Biochemist: The target is an SDR family NAD(P)-dependent oxidoreductase from Aeromicrobium, possibly just one domain of it: MAADRIVVGSAGDDTGARTIARRLRDEGHEIVFVGGRQSPEQLAATAVAEDAVRVVVDAGSSDAQRVRDALHALGAGDITVEPAV

The starting binder is an antibody Fv, numbered sequentially along each chain: VH: QVQLVQSGAEVKKPGSSVKVSCKASGGTFKYFAISWVRQAPGQGLEWMGGIIVIYGSTNYAQKFQGRVTITADESTSTAYMELSSLRSEDTAVYYCARQHIIFANGRFQFKNVLGIWGQGTTVTVSS VL: QSALTQPASVSASPGQSITISCTGTSSELGDSNEVSWYQQHPGKAPKLLIFDVDLQSSGVSHRFSGSKSGNTASLTISGLQAEDEADYYCSSLLSDGKVVFGTGTKVTVL

Predicted complex (target, then binder):
Amino acid sequence: MAADRIVVGSAGDDTGARTIARRLRDEGHEIVFVGGRQSPEQLAATAVAEDAVRVVVDAGSSDAQRVRDALHALGAGDITVEPAV
Amino acid sequence: QVQLVQSGAEVKKPGSSVKVSCKASGGTFKYFAISWVRQAPGQGLEWMGGIIVIYGSTNYAQKFQGRVTITADESTSTAYMELSSLRSEDTAVYYCARQHIIFANGRFQFKNVLGIWGQGTTVTVSS
Amino acid sequence: QSALTQPASVSASPGQSITISCTGTSSELGDSNEVSWYQQHPGKAPKLLIFDVDLQSSGVSHRFSGSKSGNTASLTISGLQAEDEADYYCSSLLSDGKVVFGTGTKVTVL
Repeated sequence: MAADRIVVGSAGDDTGARTIARRLRDEGHEIVFVGGRQSPEQLAATAVAEDAVRVVVDAGSSDAQRVRDALHALGAGDITVEPAV
Repeated sequence: QVQLVQSGAEVKKPGSSVKVSCKASGGTFKYFAISWVRQAPGQGLEWMGGIIVIYGSTNYAQKFQGRVTITADESTSTAYMELSSLRSEDTAVYYCARQHIIFANGRFQFKNVLGIWGQGTTVTVSS
Repeated sequence: QSALTQPASVSASPGQSITISCTGTSSELGDSNEVSWYQQHPGKAPKLLIFDVDLQSSGVSHRFSGSKSGNTASLTISGLQAEDEADYYCSSLLSDGKVVFGTGTKVTVL
């Protein structure tokens, strides 16, 4: 299975995001770790710039949707967004 | 998959300049940040400077300020490092590396992650 | 400019654990989570091992772990193997966007 380049971050502190980053790295993916206190707009801009194919957000489903909206506004709606668990 | 391929080895005289190229394949080059790191024989890694391509903005280590110029050409997906007024102690292997970036405070900024490295370019300065 | 301080060499027998220290000022290390570690075998480009203090890069064994306390970052290699014999460098990002590397540590497997 091809490795993805994945942006991982959190709207709050980064403890959960670090755990998620380790899990995704263990699955064979390349991680761009942006840490905590990230707005949806920041996550989307970073994902476009880092050539990510996925964004995983340690936040609620409403924050995931806001990241999707921000990506769409950047013309990058093909980048997938997943809330953590 | 991003790769960085550097130009070939150079032999230079003291007082001259060298310009090393670093061609990227894969990714979106305008969003790249590229760092240049050198290593003299038997010595450690020494950061020289870097560039955020979309801004054309550079940051240089104080030691090289005034002698190093880092540039990028989006049309060829190539970054360059030029070091002038060469001396024998500039004999080293010169590496380029893609540095991660993050969007914060309204602009792209460096992360300290050099994940992809070129193969290195040996520059020998001798009379 | 200034380099982060690392021991010049560390050695141990196969299967043992070693820890490499990386010490700087508060502005170089204490205040920063932008800490990375690189492995370099002779004649090869450096390879990223650890980033953001304690996250292993893709393909890096969990035998490599990172930590930071105060002005000191540490790389621990557990279950030392022959292929771990290499040079190791820490690195940090300063607030003005400059990168600094450590002085380097040669690891020898006895």

How does it sit on the target?

Structural biologist: Every structure and binding outcome here comes from a computational prediction, not a measurement. Heavy CDR3 covers target strand residues Val32 and Phe33, neighboring Val34, and a helix face running from Gln42 to Glu50. Heavy CDR1 meets the end of that helix and target Asp51. Light CDR2 lies along another helix, where light Asp54 forms salt bridges with target Arg18 and Arg22, and the light backbone hydrogen-bonds to target Arg25. Each round is compared with the template, the best design so far.

Biochemist: What happens with heavy F32S + F103Y?

Structural biologist: Heavy Phe32 grazes target Asp51, while heavy Phe103 rests on target Gln42 and Ala45 and makes a backbone hydrogen bond to Thr46. Predicted affinity decreases, so the template stays. The tyrosine keeps those contacts, but heavy Arg98 loses its bonds to target Ala49 and Asp51, and heavy His100 leaves target Glu50. Heavy Phe32 may help support CDR3, though neither substitution is isolated.

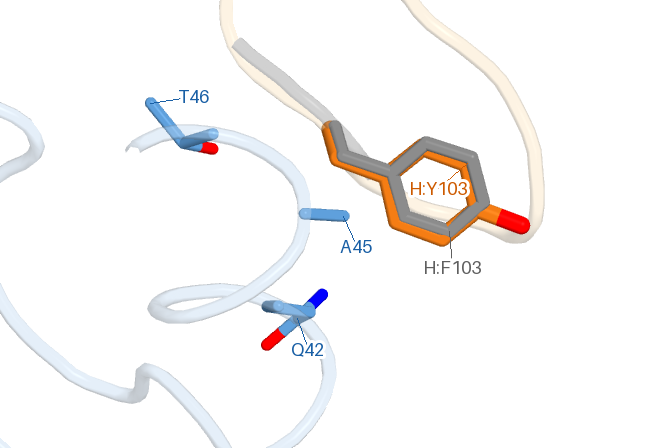
Heavy F103Y, with the old side chain gray, the new one orange, and target Gln42, Ala45 and Thr46 blue. The close-ups each come from a single predicted structure, whose polar contacts are dashed; the text counts only contacts that most of the models share.

Biochemist: And heavy T28N + light S57M?

Structural biologist: Heavy Thr28 hydrogen-bonds to target Asp51 through both backbone and side chain, and the light Ser57 backbone bonds to target Arg25. Predicted affinity decreases sharply, and no reliable binding arrangement emerges. Either site may need a small polar residue, but their effects cannot be separated.

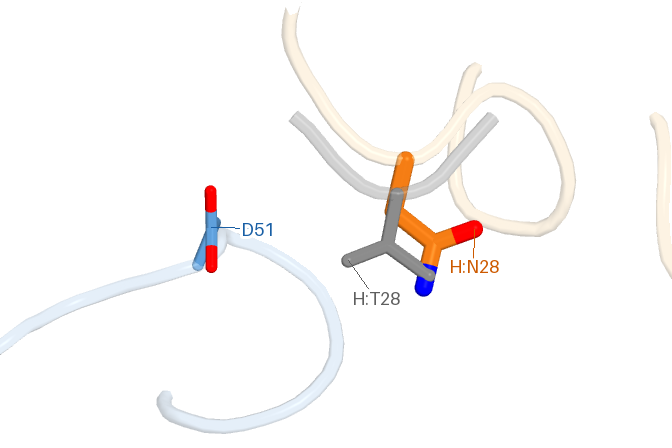
Heavy T28N beside target Asp51.

Biochemist: What about heavy F103Y + light Q56R?

Structural biologist: Heavy Phe103 lies on target Gln42 and Ala45, and light Gln56 brushes target Arg22 and Arg25. There is a large decrease in predicted affinity, with the antibody's placement left uncertain. Adding positive charge beside two target arginines could be repulsive, although that is an inference from a paired change.

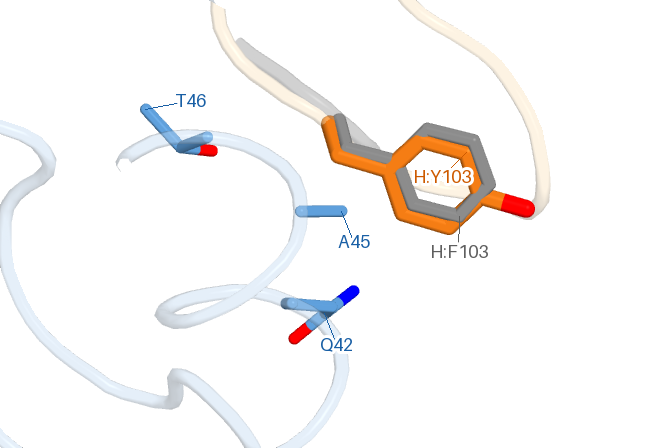
Heavy F103Y with target Gln42, Ala45 and Thr46.

Biochemist: How does heavy I101Y + I102N fare?

Structural biologist: Heavy Ile101 touches target Ala49 and bonds through its backbone to Glu50, while heavy Ile102 leans on target Val34. Predicted affinity decreases greatly. Without a trustworthy complex, I can only suggest that extra bulk at one position or polarity at the other disturbs this nonpolar fit.

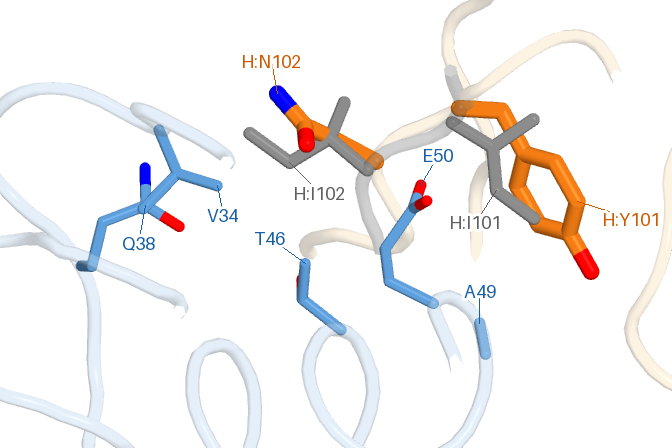
Heavy I101Y + I102N among target Val34, Gln38, Thr46, Ala49 and Glu50.

Biochemist: What does heavy H100Y do?

Structural biologist: Heavy His100 sits against target Val32 and Glu50. This substitution alone decreases predicted affinity steeply. Yet tyrosine keeps both contacts, reaches target Arg5 and hydrogen-bonds to target Glu30. The contacts don't explain the loss, a reminder that more of them need not mean a better design.

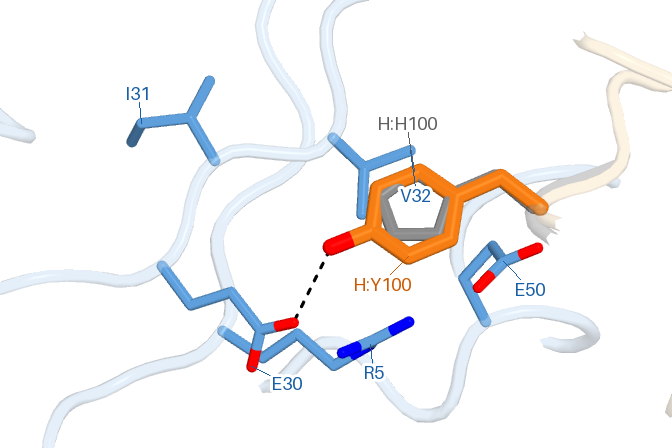
Heavy H100Y with target Arg5, Glu30, Ile31, Val32 and Glu50.

Biochemist: And heavy I102V + K111I?

Structural biologist: Heavy Ile102 contacts target Val34, and heavy Lys111 donates a hydrogen bond to the backbone of target Phe33. Predicted affinity decreases by a wide margin. Valine still reaches Val34, but isoleucine only skims Phe33. Elsewhere, heavy Arg98 loses its salt bridge to target Asp51, heavy His100 trades packing against target Val32 for a hydrogen bond to Glu50, and light Asp52 gains a salt bridge to target Arg18. Losing the lysine's bond plausibly contributes, since an isoleucine side chain cannot replace it.

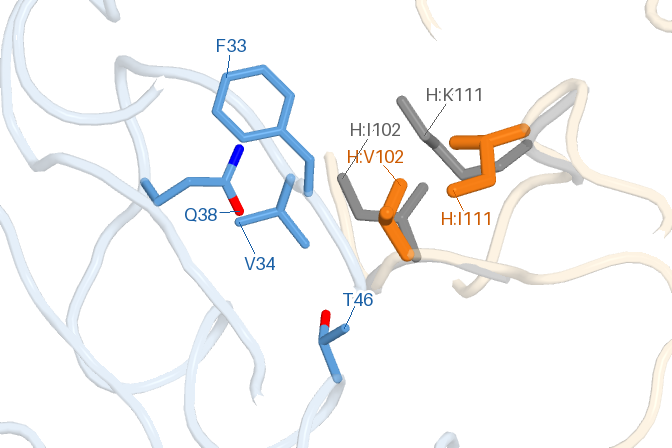
Heavy I102V + K111I near target Phe33, Val34, Gln38 and Thr46.

Biochemist: What comes of heavy Q99I?

Structural biologist: Heavy Gln99 has only marginal contact with target Glu50. Predicted affinity decreases drastically, and the antibody cannot be placed with confidence. So slight a contact doesn't account for that; perhaps glutamine helps maintain the shape of CDR3.

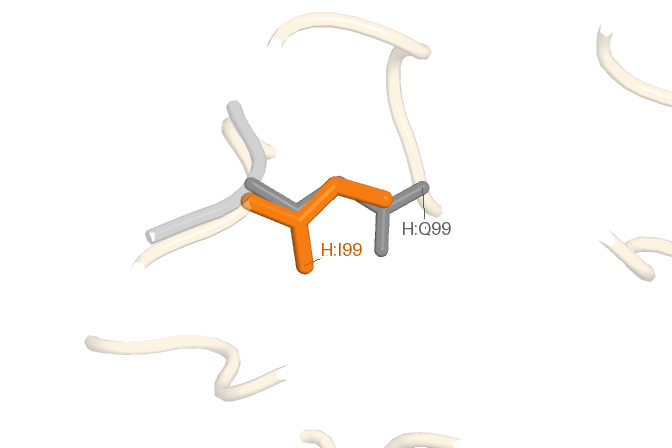
Heavy Q99I, with no target residue close enough to be drawn.

Biochemist: What about light Q56L?

Structural biologist: Light Gln56 just brushes target Arg22 and Arg25. Predicted affinity increases, and this becomes the template. Leucine settles against Arg25, probably using the hydrocarbon portion of the arginine as a packing surface. The gain comes even though light Asp54 loses its backbone bond to target Arg22, and light His62 loses its bond to target Arg25 and its packing against Asp26.

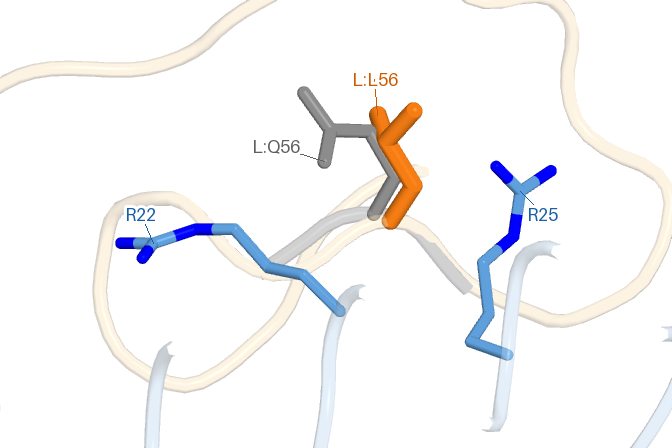
Light Q56L beside target Arg22 and Arg25.

Biochemist: How does heavy F103Y + F110P fare?

Structural biologist: Heavy Phe103 rests on target Gln42 and Ala45 with its backbone bonded to Thr46, whereas heavy Phe110 has no persistent target contact. The pair increases predicted affinity, so both join light Q56L in the template. Tyrosine preserves the old contacts, and proline makes no steady ones. Heavy Ile102 gains packing against target Thr46, while heavy Arg98 loses its salt bridge to target Asp51, and heavy His100 and Ile101 lose packing against target Glu50 and Ala49, respectively. Proline may stiffen the loop in a useful shape, but neither substitution can take the credit alone.

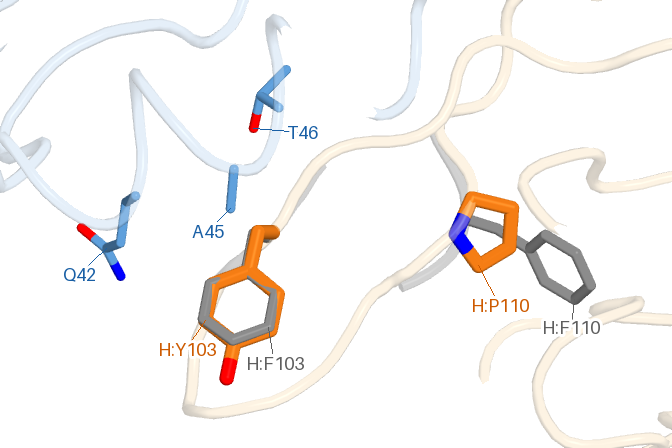
Heavy F103Y + F110P with target Gln42, Ala45 and Thr46.

Biochemist: And heavy A104V?

Structural biologist: Heavy Ala104 scarcely reaches target Gln42. Predicted affinity is essentially unchanged, so the template keeps alanine. Valine only grazes target Gln38 and Gln42, suggesting an edge position where a little extra bulk adds little.

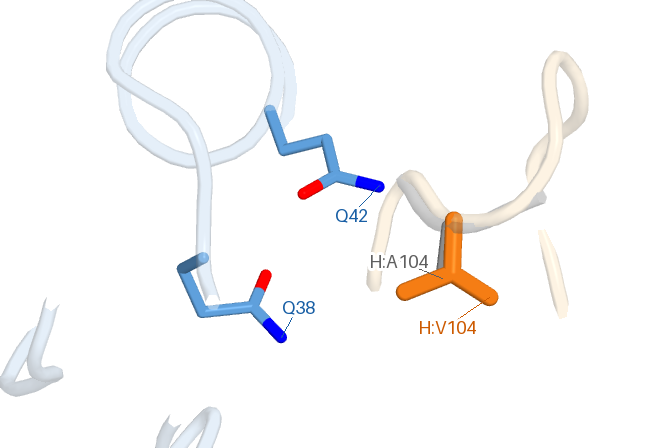
Heavy A104V near target Gln38 and Gln42.

Biochemist: What happens with heavy Y31F + light L55S?

Structural biologist: In this template, heavy Tyr31 touches target Ala49, and light Leu55 nestles against target Arg22 and Phe33. A large decrease in predicted affinity follows, with no dependable docking. Serine would give up much of leucine's nonpolar surface, though the missing tyrosine hydroxyl could matter too.

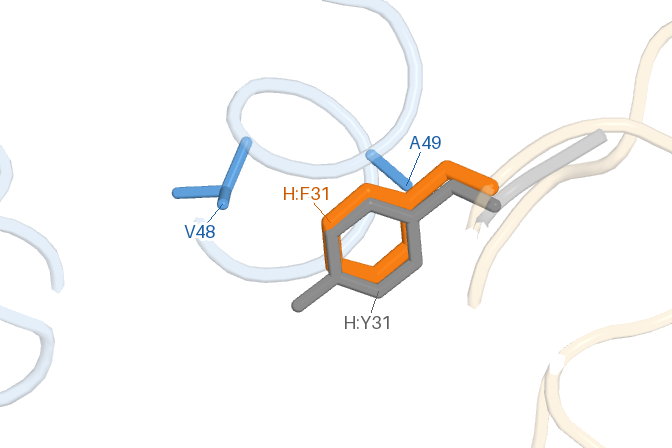
Heavy Y31F, laid onto the earlier design's pose, with target Val48 and Ala49.

Biochemist: What does heavy Y31L do alone?

Structural biologist: Again, heavy Tyr31 starts against target Ala49. Predicted affinity decreases. Leucine contacts both target Val48 and Ala49, so nonpolar contact alone seems insufficient. Both replacements tried here lack the hydroxyl, which is consistent with a role for it without proving one.

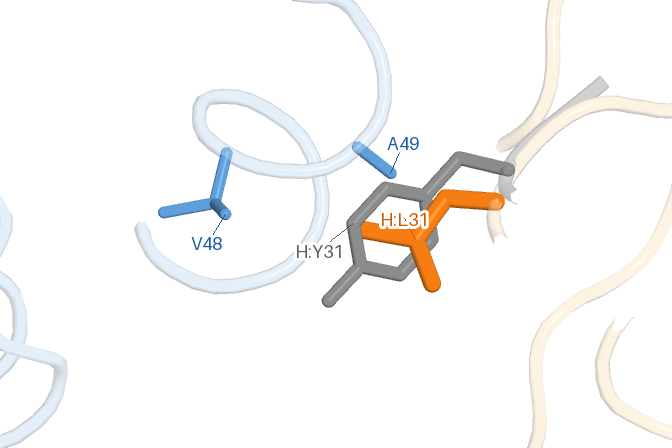
Heavy Y31L beside target Val48 and Ala49.

Biochemist: And heavy H100L?

Structural biologist: Heavy His100 now packs only against target Val32. With leucine, predicted affinity decreases. It keeps that contact and adds target Glu50, while heavy Ile101 loses its packing there. Taken with the tyrosine round, this suggests that a compact, polar ring suits the site better than a larger ring or an aliphatic chain.

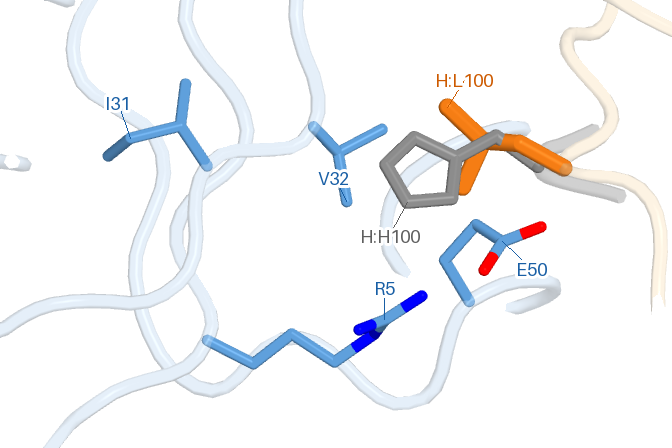
Heavy H100L among target Arg5, Ile31, Val32 and Glu50.

Biochemist: How about light L56I + S57T?

Structural biologist: Both engage target Arg25, light Leu56 by packing and light Ser57 through its backbone. Predicted affinity decreases markedly, a large loss for such conservative changes. Isoleucine packs against Arg25 and adds a backbone bond to it, and light Ser58 bonds to the backbone of target Gly28, but threonine hardly meets Arg25. Both new side chains branch close to the backbone, which may distort the loop.

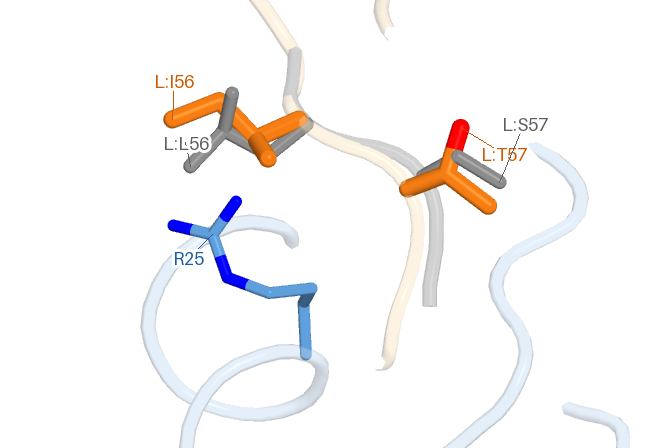
Light L56I + S57T beside target Arg25.

Biochemist: What comes of heavy Y103H + light S57I?

Structural biologist: Heavy Tyr103 covers target Gln42 and Ala45 and bonds to Thr46, while light Ser57 bonds to target Arg25. This round decreases predicted affinity severely. Histidine retains Ala45 and Thr46 but loses Gln42, and isoleucine only skims Arg25. Light Val60 also loses its backbone bond to Arg25, although light Leu56 gains one and light Asp52 forms a salt bridge with target Arg18. The smaller ring or the rearranged bonding could be responsible.

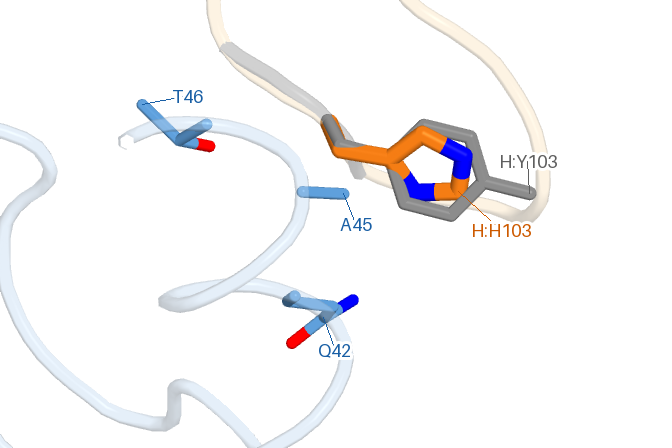
Heavy Y103H with target Gln42, Ala45 and Thr46.

Biochemist: And light L56R + S57P?

Structural biologist: Light Leu56 lies against target Arg25, and light Ser57 hydrogen-bonds to it. Predicted affinity decreases. The new arginine packs there and makes a backbone bond, but brings like charges together. Proline makes only glancing contact, and light Val60 and His62 lose their bonds to target Arg25 and Asp26, respectively. Repulsion and altered loop geometry are both plausible causes.

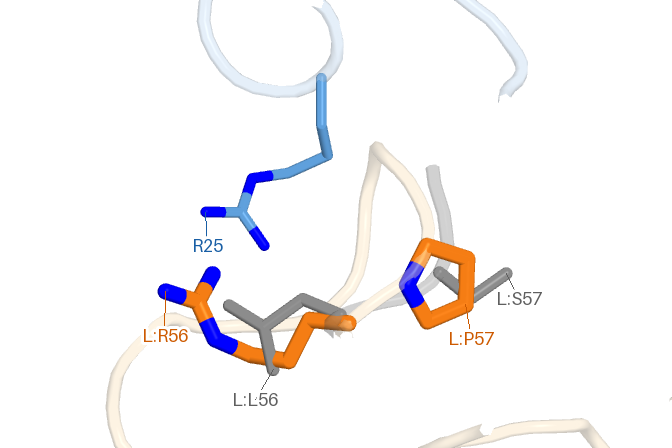
Light L56R + S57P near target Arg25.

Biochemist: Which design is best overall?

Structural biologist: The one carrying light Q56L + heavy F103Y + heavy F110P. Its predicted affinity increases greatly over the start, and its interface is modelled with confidence.

Its sequence is: VH: QVQLVQSGAEVKKPGSSVKVSCKASGGTFKYFAISWVRQAPGQGLEWMGGIIVIYGSTNYAQKFQGRVTITADESTSTAYMELSSLRSEDTAVYYCARQHIIYANGRFQPKNVLGIWGQGTTVTVSS VL: QSALTQPASVSASPGQSITISCTGTSSELGDSNEVSWYQQHPGKAPKLLIFDVDLLSSGVSHRFSGSKSGNTASLTISGLQAEDEADYYCSSLLSDGKVVFGTGTKVTVL

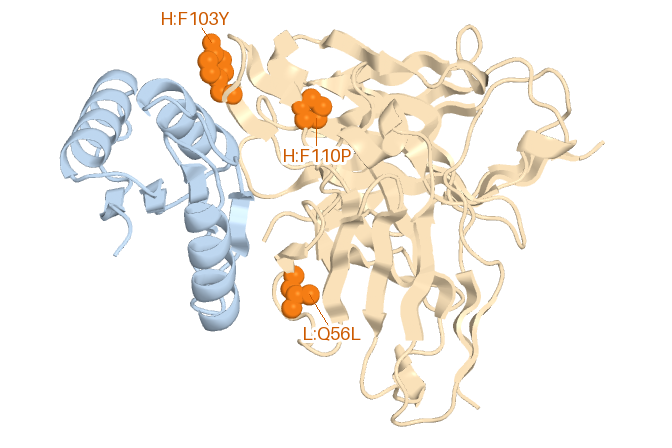
The whole final complex, with the target pale blue, the binder pale orange, and side chains that differ from the start as orange spheres.

Biochemist: So what does this target want from a binder?

Structural biologist: The predictions favor a heavy CDR3 with nonpolar Ile101, Ile102 and Phe108 and a large aromatic ring at 103, together covering target Val34 and the helix from Gln42 to Glu50. Tyrosine at heavy 103 is favored in company with proline at heavy 110. Around this patch, the best design keeps polar anchors: heavy Thr28 to target Asp51, heavy Arg98 to target Glu50, and heavy Lys111 to the target Phe33 backbone. Single substitutions argue for retaining heavy Tyr31, Gln99 and His100.

Against the target's arginine-rich helix, the predictions favor acidic light Asp54, leucines at light 55 and 56, and backbone hydrogen bonds from light Asp52, Ser57 and Val60. They caution against positive charge at light 56, shrinking light Leu55 and replacing light Ser57, although that evidence comes entirely from paired substitutions. They also caution against trading these residues simply for extra contacts, or assuming that a loop residue with little target contact is free to change.